# Nanobody mutations against a DUF465 protein

The target is a DUF465 domain-containing protein from Pseudomonadota.

Target sequence: MTEEEMRKRLEALRLEHRDLDVAIDALSANGVADQLQVARLKKRKLLLRDQISMLEDYLIPDIIA

Starting nanobody, numbered sequentially along the chain: EVQLVESGGGLVQPGGSLRLSCAASGRTSSIGAMAWYRQAPGKGRELVAGIDIDSDTLYADSVKGRFTISRDNAKNTLYLQMNSLRPEDTAVYYCAAAKTTSLRRIRRSEKYVAYWGQGTLVTVSS

Backbone model:
């Protein structure tokens, strides 16, 4: 996977993470949320964050190091 | 490309409150963490508050308990609620966005900030 492909994947993962965040907030705000559905979405959001962090560690240089 | 536009600054008396807003537009999917910085006359720019994509926050010690950072991802807007304002809070406040999601990196160095707003002036004076 090239660096350009990794940057495109990182952008896509961030978009999906943001979309899940918005969806979770909307489901929670209307007061009729399916607790299992919200929990599954939150778990997916955490998995996306782990993938985002791994790509960031590779792609974004450490300024101190 | 990302554009950040701040609003909500002004003149307020000590003990007063202001709410700053920062509208993000453009390629906002590239944004990780966001933050507010401030620069008082004759001083360096300092981190005031930051928020990551999981809504974890950090605050400078000087503003803890008085300022609250928040965001609305549906509106691509960052907020800073400033309460119990003091004359030493007088500064130009800047909205900032980083490509990293790491608040630790941003706290360590503002060089991780990729995009800056134009700034909004907050003056706290009687």
């Amino acid at each position: 996977m090239t660096e350009e492909e990794m940057r495109k994947r990182l952008e896509a993962l961030r978009l999906e993470h943001r979309d899940l965040d918005v969806a979770i907030d909307a489901l929670s705000a209307n007061g009729v949320a399916d607790q299992l559905q919200v929990a599954r979405l939150k778990k997916r959001k955490l998995l996306l964050r782990d993938q985002i962090s791994m790509l960031e560690d590779y792609l974004i240089p450490d300024i101190i190091a | 490309e990302v554009q950040l536009v701040e609003s909500g600054g002004g003149l307020v008396q000590p003990g007063g409150s202001l709410r700053l807003s920062c509208a993000a537009s453009g390629r906002t999917s590239s944004i990780g963490a966001m933050a507010w910085y401030r620069q008082a006359p004759g001083k360096g720019r300092e981190l005031v508050a930051g928020i990551d994509i999981d809504s974890d926050t950090l605050y400078a010690d000087s503003v803890k308990g008085r300022f609250t950072i928040s965001r609305d991802n549906a509106k691509n807007t960052l907020y800073l609620q400033m309460n119990s304002l003091r004359p030493e809070d007088t500064a130009v406040y800047y909205c900032a966005a980083a490509k990293t999601t790491s608040l630790r990196r941003i706290r360590r160095s503002e060089k991780y900030v990729a995009y800056w707003g134009q700034g909004t002036l907050v003056t706290v004076s009687s």

All structures and effects on binding here are computed rather than measured, so they may be mistaken.

## Round 1

What happens when the nanobody takes R27A in CDR1 and D54N in CDR2? The calculation disfavors the pair relative to the start, which remains the parent sequence. R27 forms a salt bridge with target E11, while D54 forms one with target R49 and hydrogen-bonds to target H17. Removing both charges plausibly costs that attraction, though the variant cannot be placed reliably.

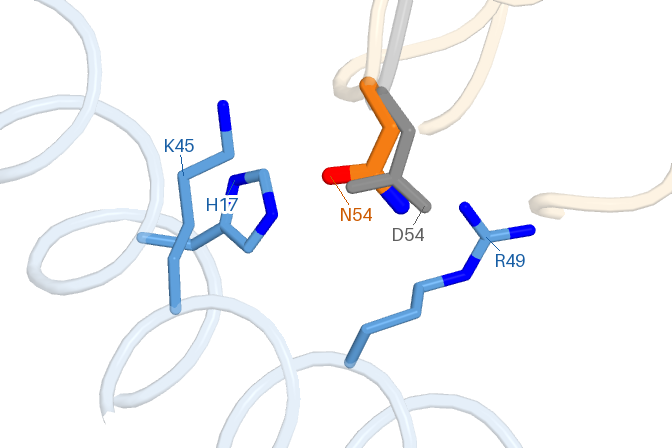
D54N, overlaid on the parent's pose, with the old side chain gray, the new one orange and target H17, K45 and R49 blue. Only one of the repeated predictions is pictured each time, with dashes for its possible hydrogen bonds; the description keeps to bonds found in a majority of the models.

## Round 2

How do R27S and T28S, both in CDR1, compare? The calculation is about indifferent, and the parent sequence stays. S27 gives up the salt bridge to target E11, while S28 still hydrogen-bonds to target R18. The R27 bridge therefore seems dispensable here, which casts suspicion on D54N in round 1.

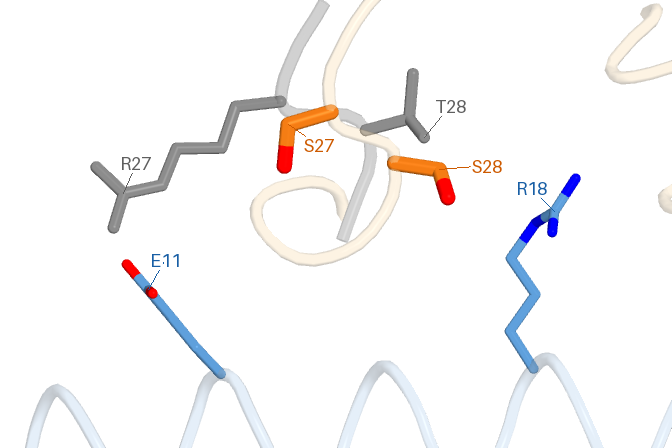
R27S and T28S beside target E11 and R18.

## Round 3

What about S30R in CDR1 with D54E in CDR2? This pair is favored and becomes the parent sequence. R30 keeps the backbone hydrogen bond to target R14, and its long, positive side chain now lies against target E11 and forms a salt bridge. E54 retains the hydrogen bond to target H17 and contact with target R49, but loses the salt bridge there. The new charge pairing may explain the gain, although neither mutation is tested alone.

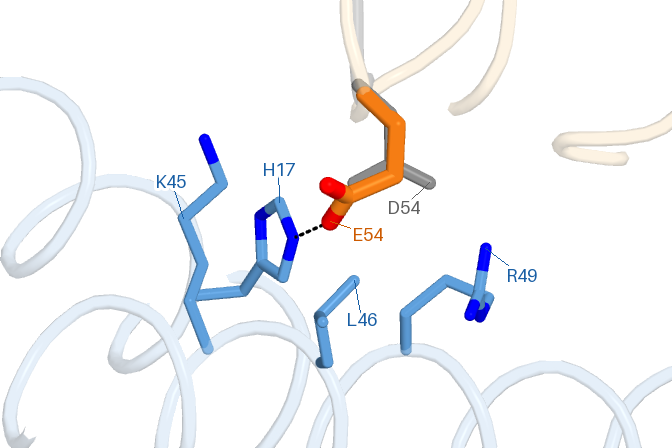
D54E among target H17, K45, L46 and R49.

## Round 4

How does CDR3 respond to T101Q and S102N? The result is strongly disfavored. In the parent, T101 nestles against target E56 with backbone and side-chain hydrogen bonds, and S102 only grazes it. The variant has no dependable pose; perhaps longer side chains crowd the loop's approach to the helix.

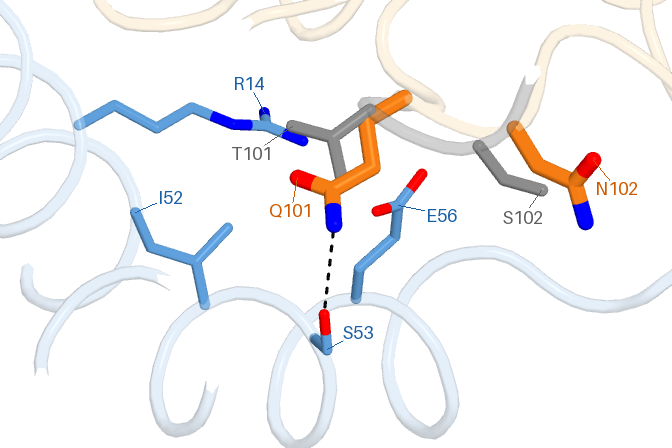
T101Q and S102N near target R14, I52, S53 and E56.

## Round 5

Where do I53M in CDR2 and R105P in CDR3 lead? The calculation heavily disfavors them. I53 rests against target H17, while R105 hydrogen-bonds to the backbone of target I60 and pairs with the charge of target D62. Proline can do neither of arginine's jobs and may distort the loop, but the new contacts are uncertain.

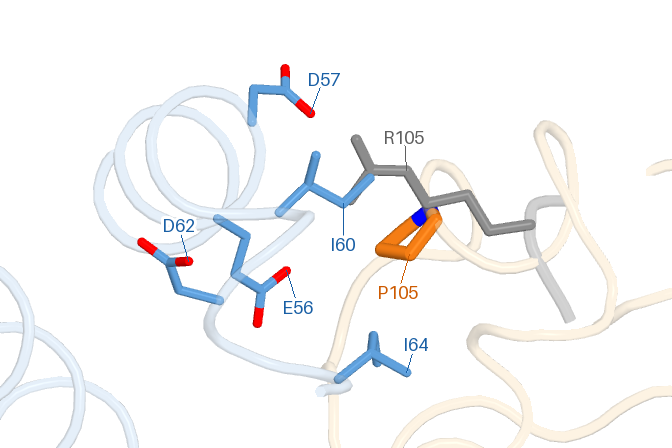
R105P with target E56, D57, I60, D62 and I64.

## Round 6

What if R30S in CDR1 accompanies I53L in CDR2? The variant is disfavored by a wide margin. S30 keeps the backbone bond to target R14 but loses arginine's packing and salt bridge with target E11. L53 still meets target H17. The lost contacts are the visible suspect, though leucine's different branching could matter too.

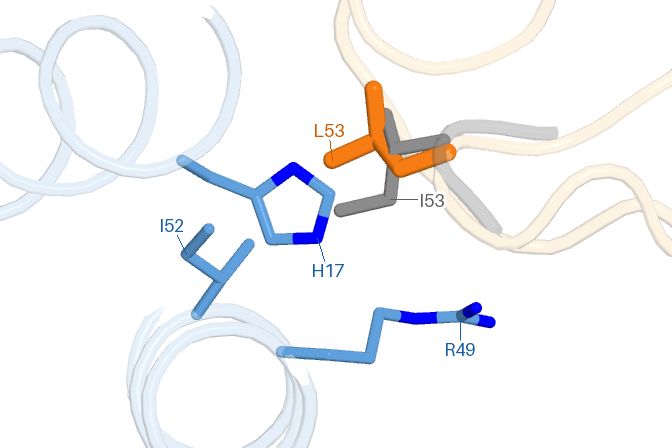
I53L beside target H17, R49 and I52.

## Round 7

Further along CDR3, what do K111M and Y112L do? Together they are strongly disfavored, with no trustworthy pose. Both original residues lean on target I63, and Y112 also touches target I60 and hydrogen-bonds to the target backbone at I63. Leucine lacks the ring and hydroxyl that probably suit this tail of the target.

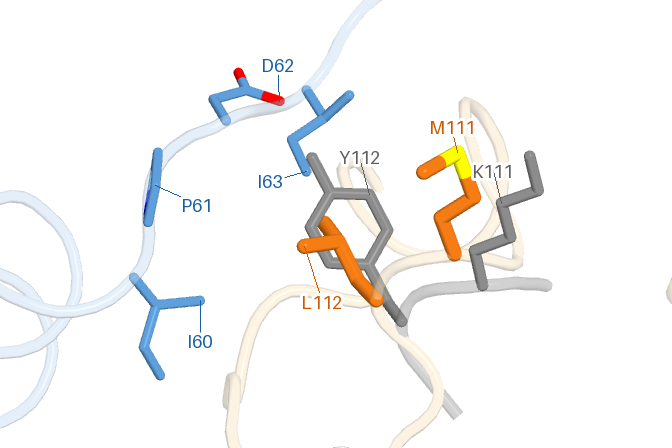
K111M and Y112L along target I60, P61, D62 and I63.

## Round 8

How does E54D in CDR2 fare with R105F in CDR3? The calculation disfavors the combination. D54 gains salt bridges to target K45 and R49, while F105 lies against target E56 and I60 without arginine's polar bonds. The pose shifts, and binder R27 and R30 lose their bridges to target E11. Gains in one loop apparently come at another's expense.

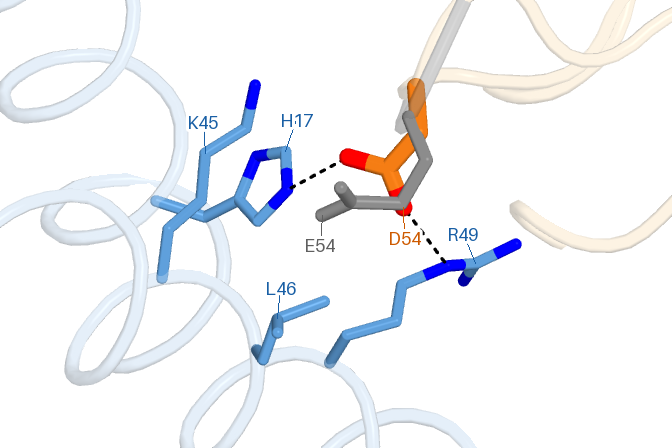
E54D among target H17, K45, L46 and R49.

## Round 9

What follows from I53V in CDR2 and S102D in CDR3? They are sharply disfavored. Valine offers less surface than isoleucine to target H17, and aspartate puts a negative charge where serine brushes the acidic target E56. Either could hurt, but no reliable structure emerges to show how.

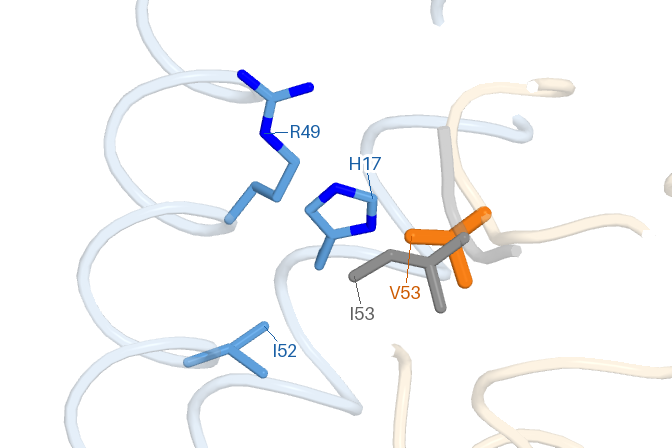
I53V with target H17, R49 and I52.

## Round 10

And E54Q in CDR2 with R105I in CDR3? The calculation strongly disfavors this pair and cannot settle on a pose. Glutamine could still hydrogen-bond to target H17, but lacks a negative charge beside target R49. Isoleucine cannot replace arginine's salt bridge to target D62. Poorer charge matching is a reasonable guess.

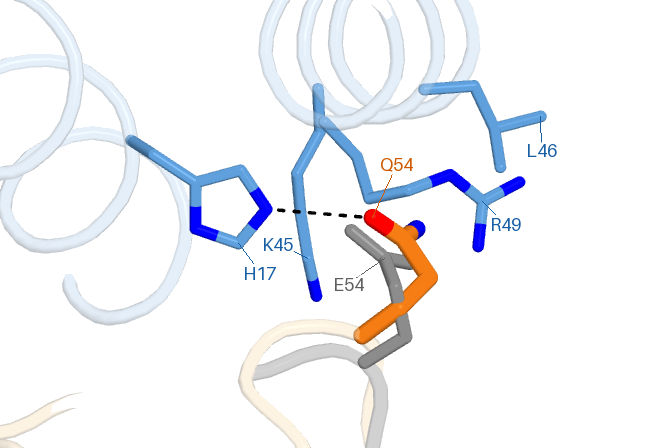
E54Q near target H17, K45, L46 and R49.

## Round 11

What does R30N in CDR1 give alongside I53L in CDR2? The outcome is heavily disfavored. N30 holds only the backbone bond to target R14, letting go of target E11, and L53 stays against target H17. This echoes round 6, but because both variants carry leucine, the blame cannot be assigned to position 30 alone.

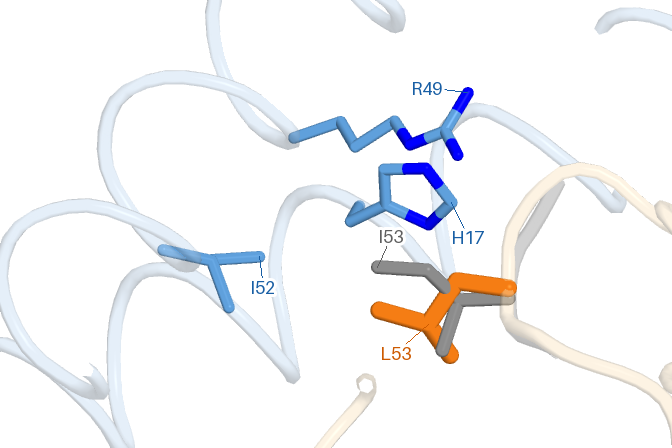
I53L next to target H17, R49 and I52.

## Round 12

How are I53H in CDR2 and R105I in CDR3 received? They are greatly disfavored, and their placement is unresolved. A polar ring replaces the hydrocarbon against target H17, while isoleucine cannot make arginine's polar bonds to target I60 and D62. Both changes may contribute.

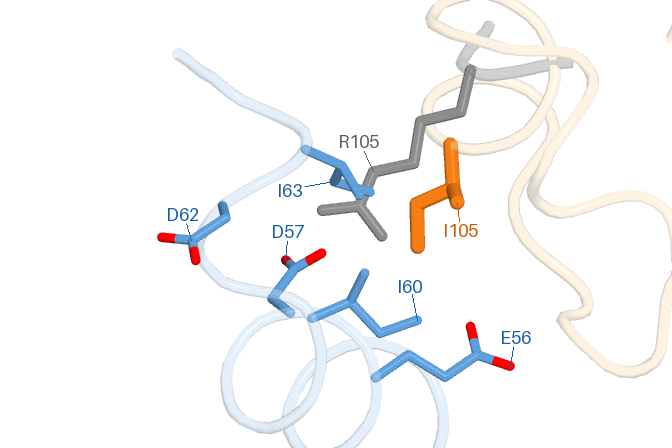
R105I with target E56, D57, I60, D62 and I63.

## Round 13

What comes of S29N and R30W in CDR1? The calculation disfavors them. Position 29 only skims the target before and after. W30 preserves the packing against target E11 and the backbone bond to target R14, but carries no charge, and binder R27 loses its salt bridge as well. Bulk alone seems an incomplete substitute for arginine.

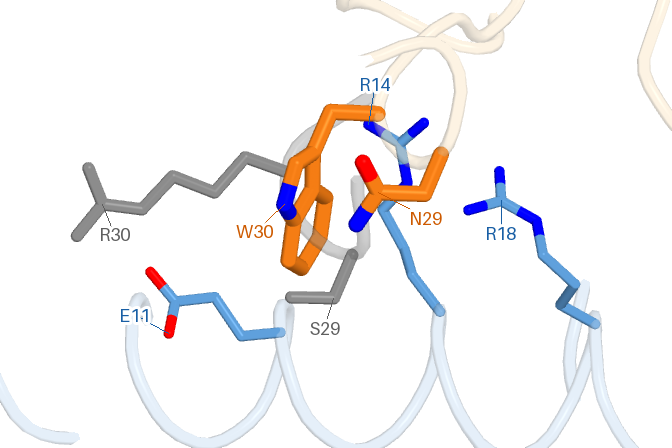
S29N and R30W beside target E11, R14 and R18.

## Round 14

What is the effect of K99N and T101G in CDR3? The calculation favors them, and both enter the parent sequence. N99 keeps the backbone bond to target R14 and adds contact with target I60. G101 retains only its backbone bond to target E56, and binder T100 loses its hydrogen bond there. Smaller side chains may let the loop settle more comfortably, though the contacts explain this only partly.

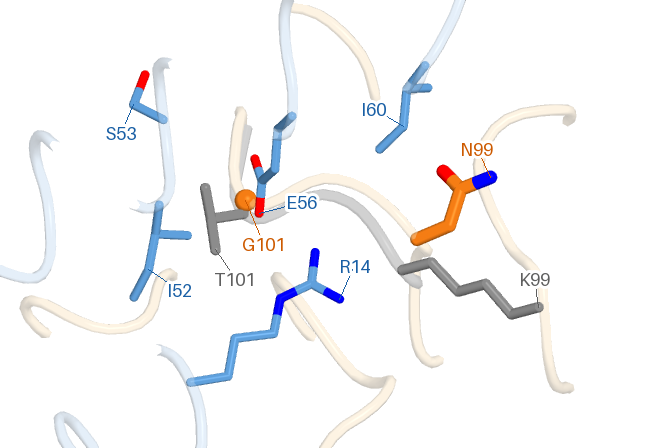
K99N and T101G among target R14, I52, S53, E56 and I60.

## Round 15

How do T28I in CDR1 and R108F in CDR3 turn out? They are favored and carried forward. T28 has no persistent contact in the current parent, whereas I28 lies along target R18. R108 merely brushes target D62 and A65, whereas F108 presses against target I63, I64 and A65. Covering more nonpolar surface probably helps, at either site or both.

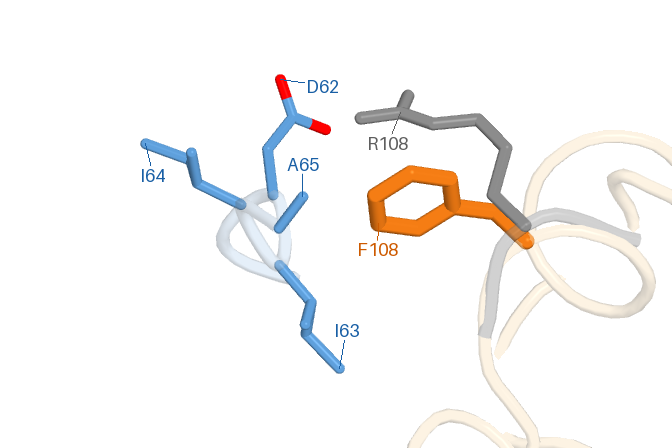
R108F beside target D62, I63, I64 and A65.

## Round 16

What about S29R in CDR1 with E54D in CDR2? Against the updated parent sequence, they are strongly disfavored. R29 touches target E11 and L15 but lacks serine's hydrogen bond to the former, and binder R27 loses its salt bridge. D54 trades the hydrogen bond to target H17 for a bridge to target R49. As in round 8, a new salt bridge need not improve predicted binding.

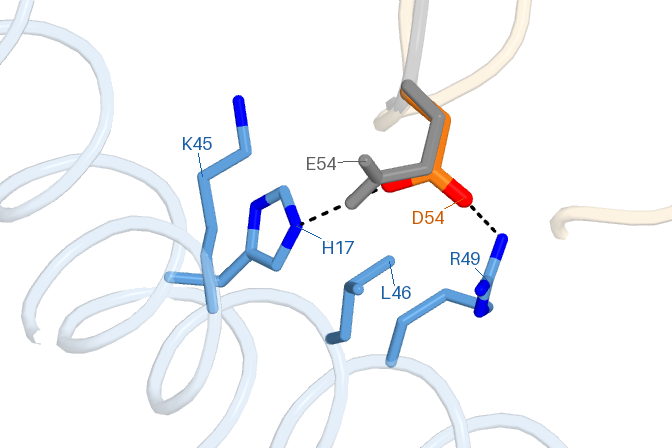
E54D with target H17, K45, L46 and R49.

## Round 17

What do two tyrosines bring, R30Y in CDR1 and G101Y in CDR3? The calculation disfavors them severely and yields no credible pose. Y30 cannot form arginine's salt bridge to target E11, and a ring at position 101 may obstruct the backbone's approach to target E56.

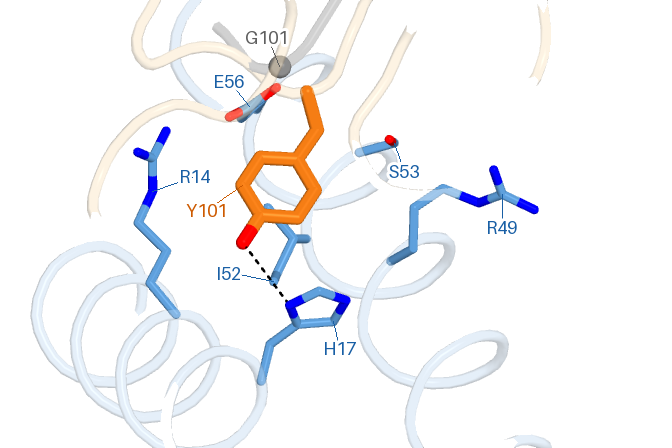
G101Y amid target R14, H17, R49, I52, S53 and E56.

## Round 18

How do S29K in CDR1 and T100K in CDR3 perform? They are disfavored by a large margin. S29 hydrogen-bonds to target E11, and T100 lightly touches target R14, E56 and I60. Lysines might crowd these sites or repel the target's arginine, but the variant's geometry is too uncertain to tell.

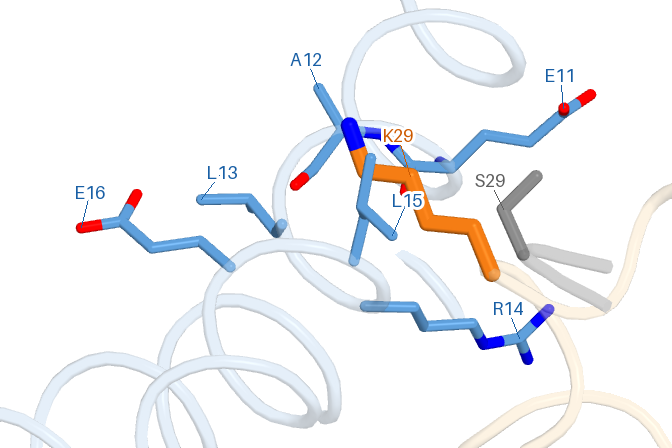
S29K, overlaid on the parent's pose, beside target residues E11 through E16.

## Round 19

What results from S29G in CDR1 and Y112A in CDR3? The calculation strongly disfavors the pair. G29 loses the hydrogen bond to target E11 and only skims the helix. A112 makes no lasting contact where tyrosine holds target I60 and I63. Together with round 7, this suggests that the tyrosine matters.

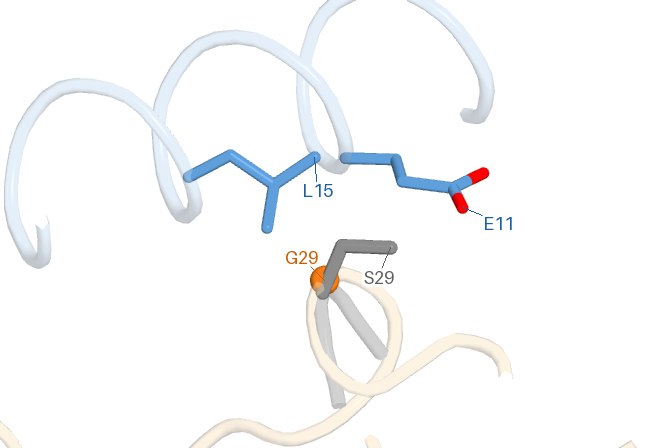
S29G near target E11 and L15.

## What the target wants

The best design is that of round 15, carrying T28I, S30R, D54E, K99N, T101G and R108F. The calculation strongly favors it over the start, with moderate confidence in its interface.

Final sequence: EVQLVESGGGLVQPGGSLRLSCAASGRISRIGAMAWYRQAPGKGRELVAGIDIESDTLYADSVKGRFTISRDNAKNTLYLQMNSLRPEDTAVYYCAAANTGSLRRIRFSEKYVAYWGQGTLVTVSS

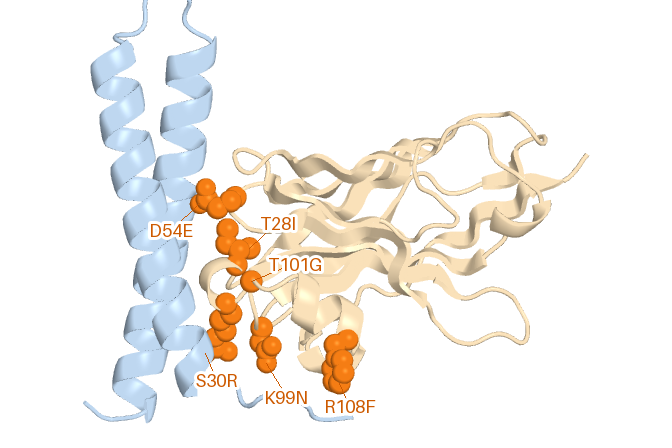
The final complex, with the target pale blue, the binder pale orange and side chains that differ from the start as orange spheres.

Along the target's helices, the predictions favor a small hydrogen-bonding serine at binder position 29 and a positive arginine at 30, both facing target E11, with isoleucine at 28 against target R18. They favor isoleucine at 53 and glutamate at 54 beside target H17 and R49. Framework residues N73, A74 and N76 add contacts around target R18, D21 and V22.

In CDR3, they favor asparagine at 99 with glycine at 101, whose backbones bond to target R14 and E56. The target's largely nonpolar tail is best matched by aromatic residues at 108 and 112, supported by binder K111, with arginine at 105 for target D62.

The predictions argue against neutralizing position 54, replacing the arginines at 30 or 105, changing binder S29 or I53, enlarging 101 and shrinking 112. Because every round changes a pair of residues, each single-position preference remains an inference.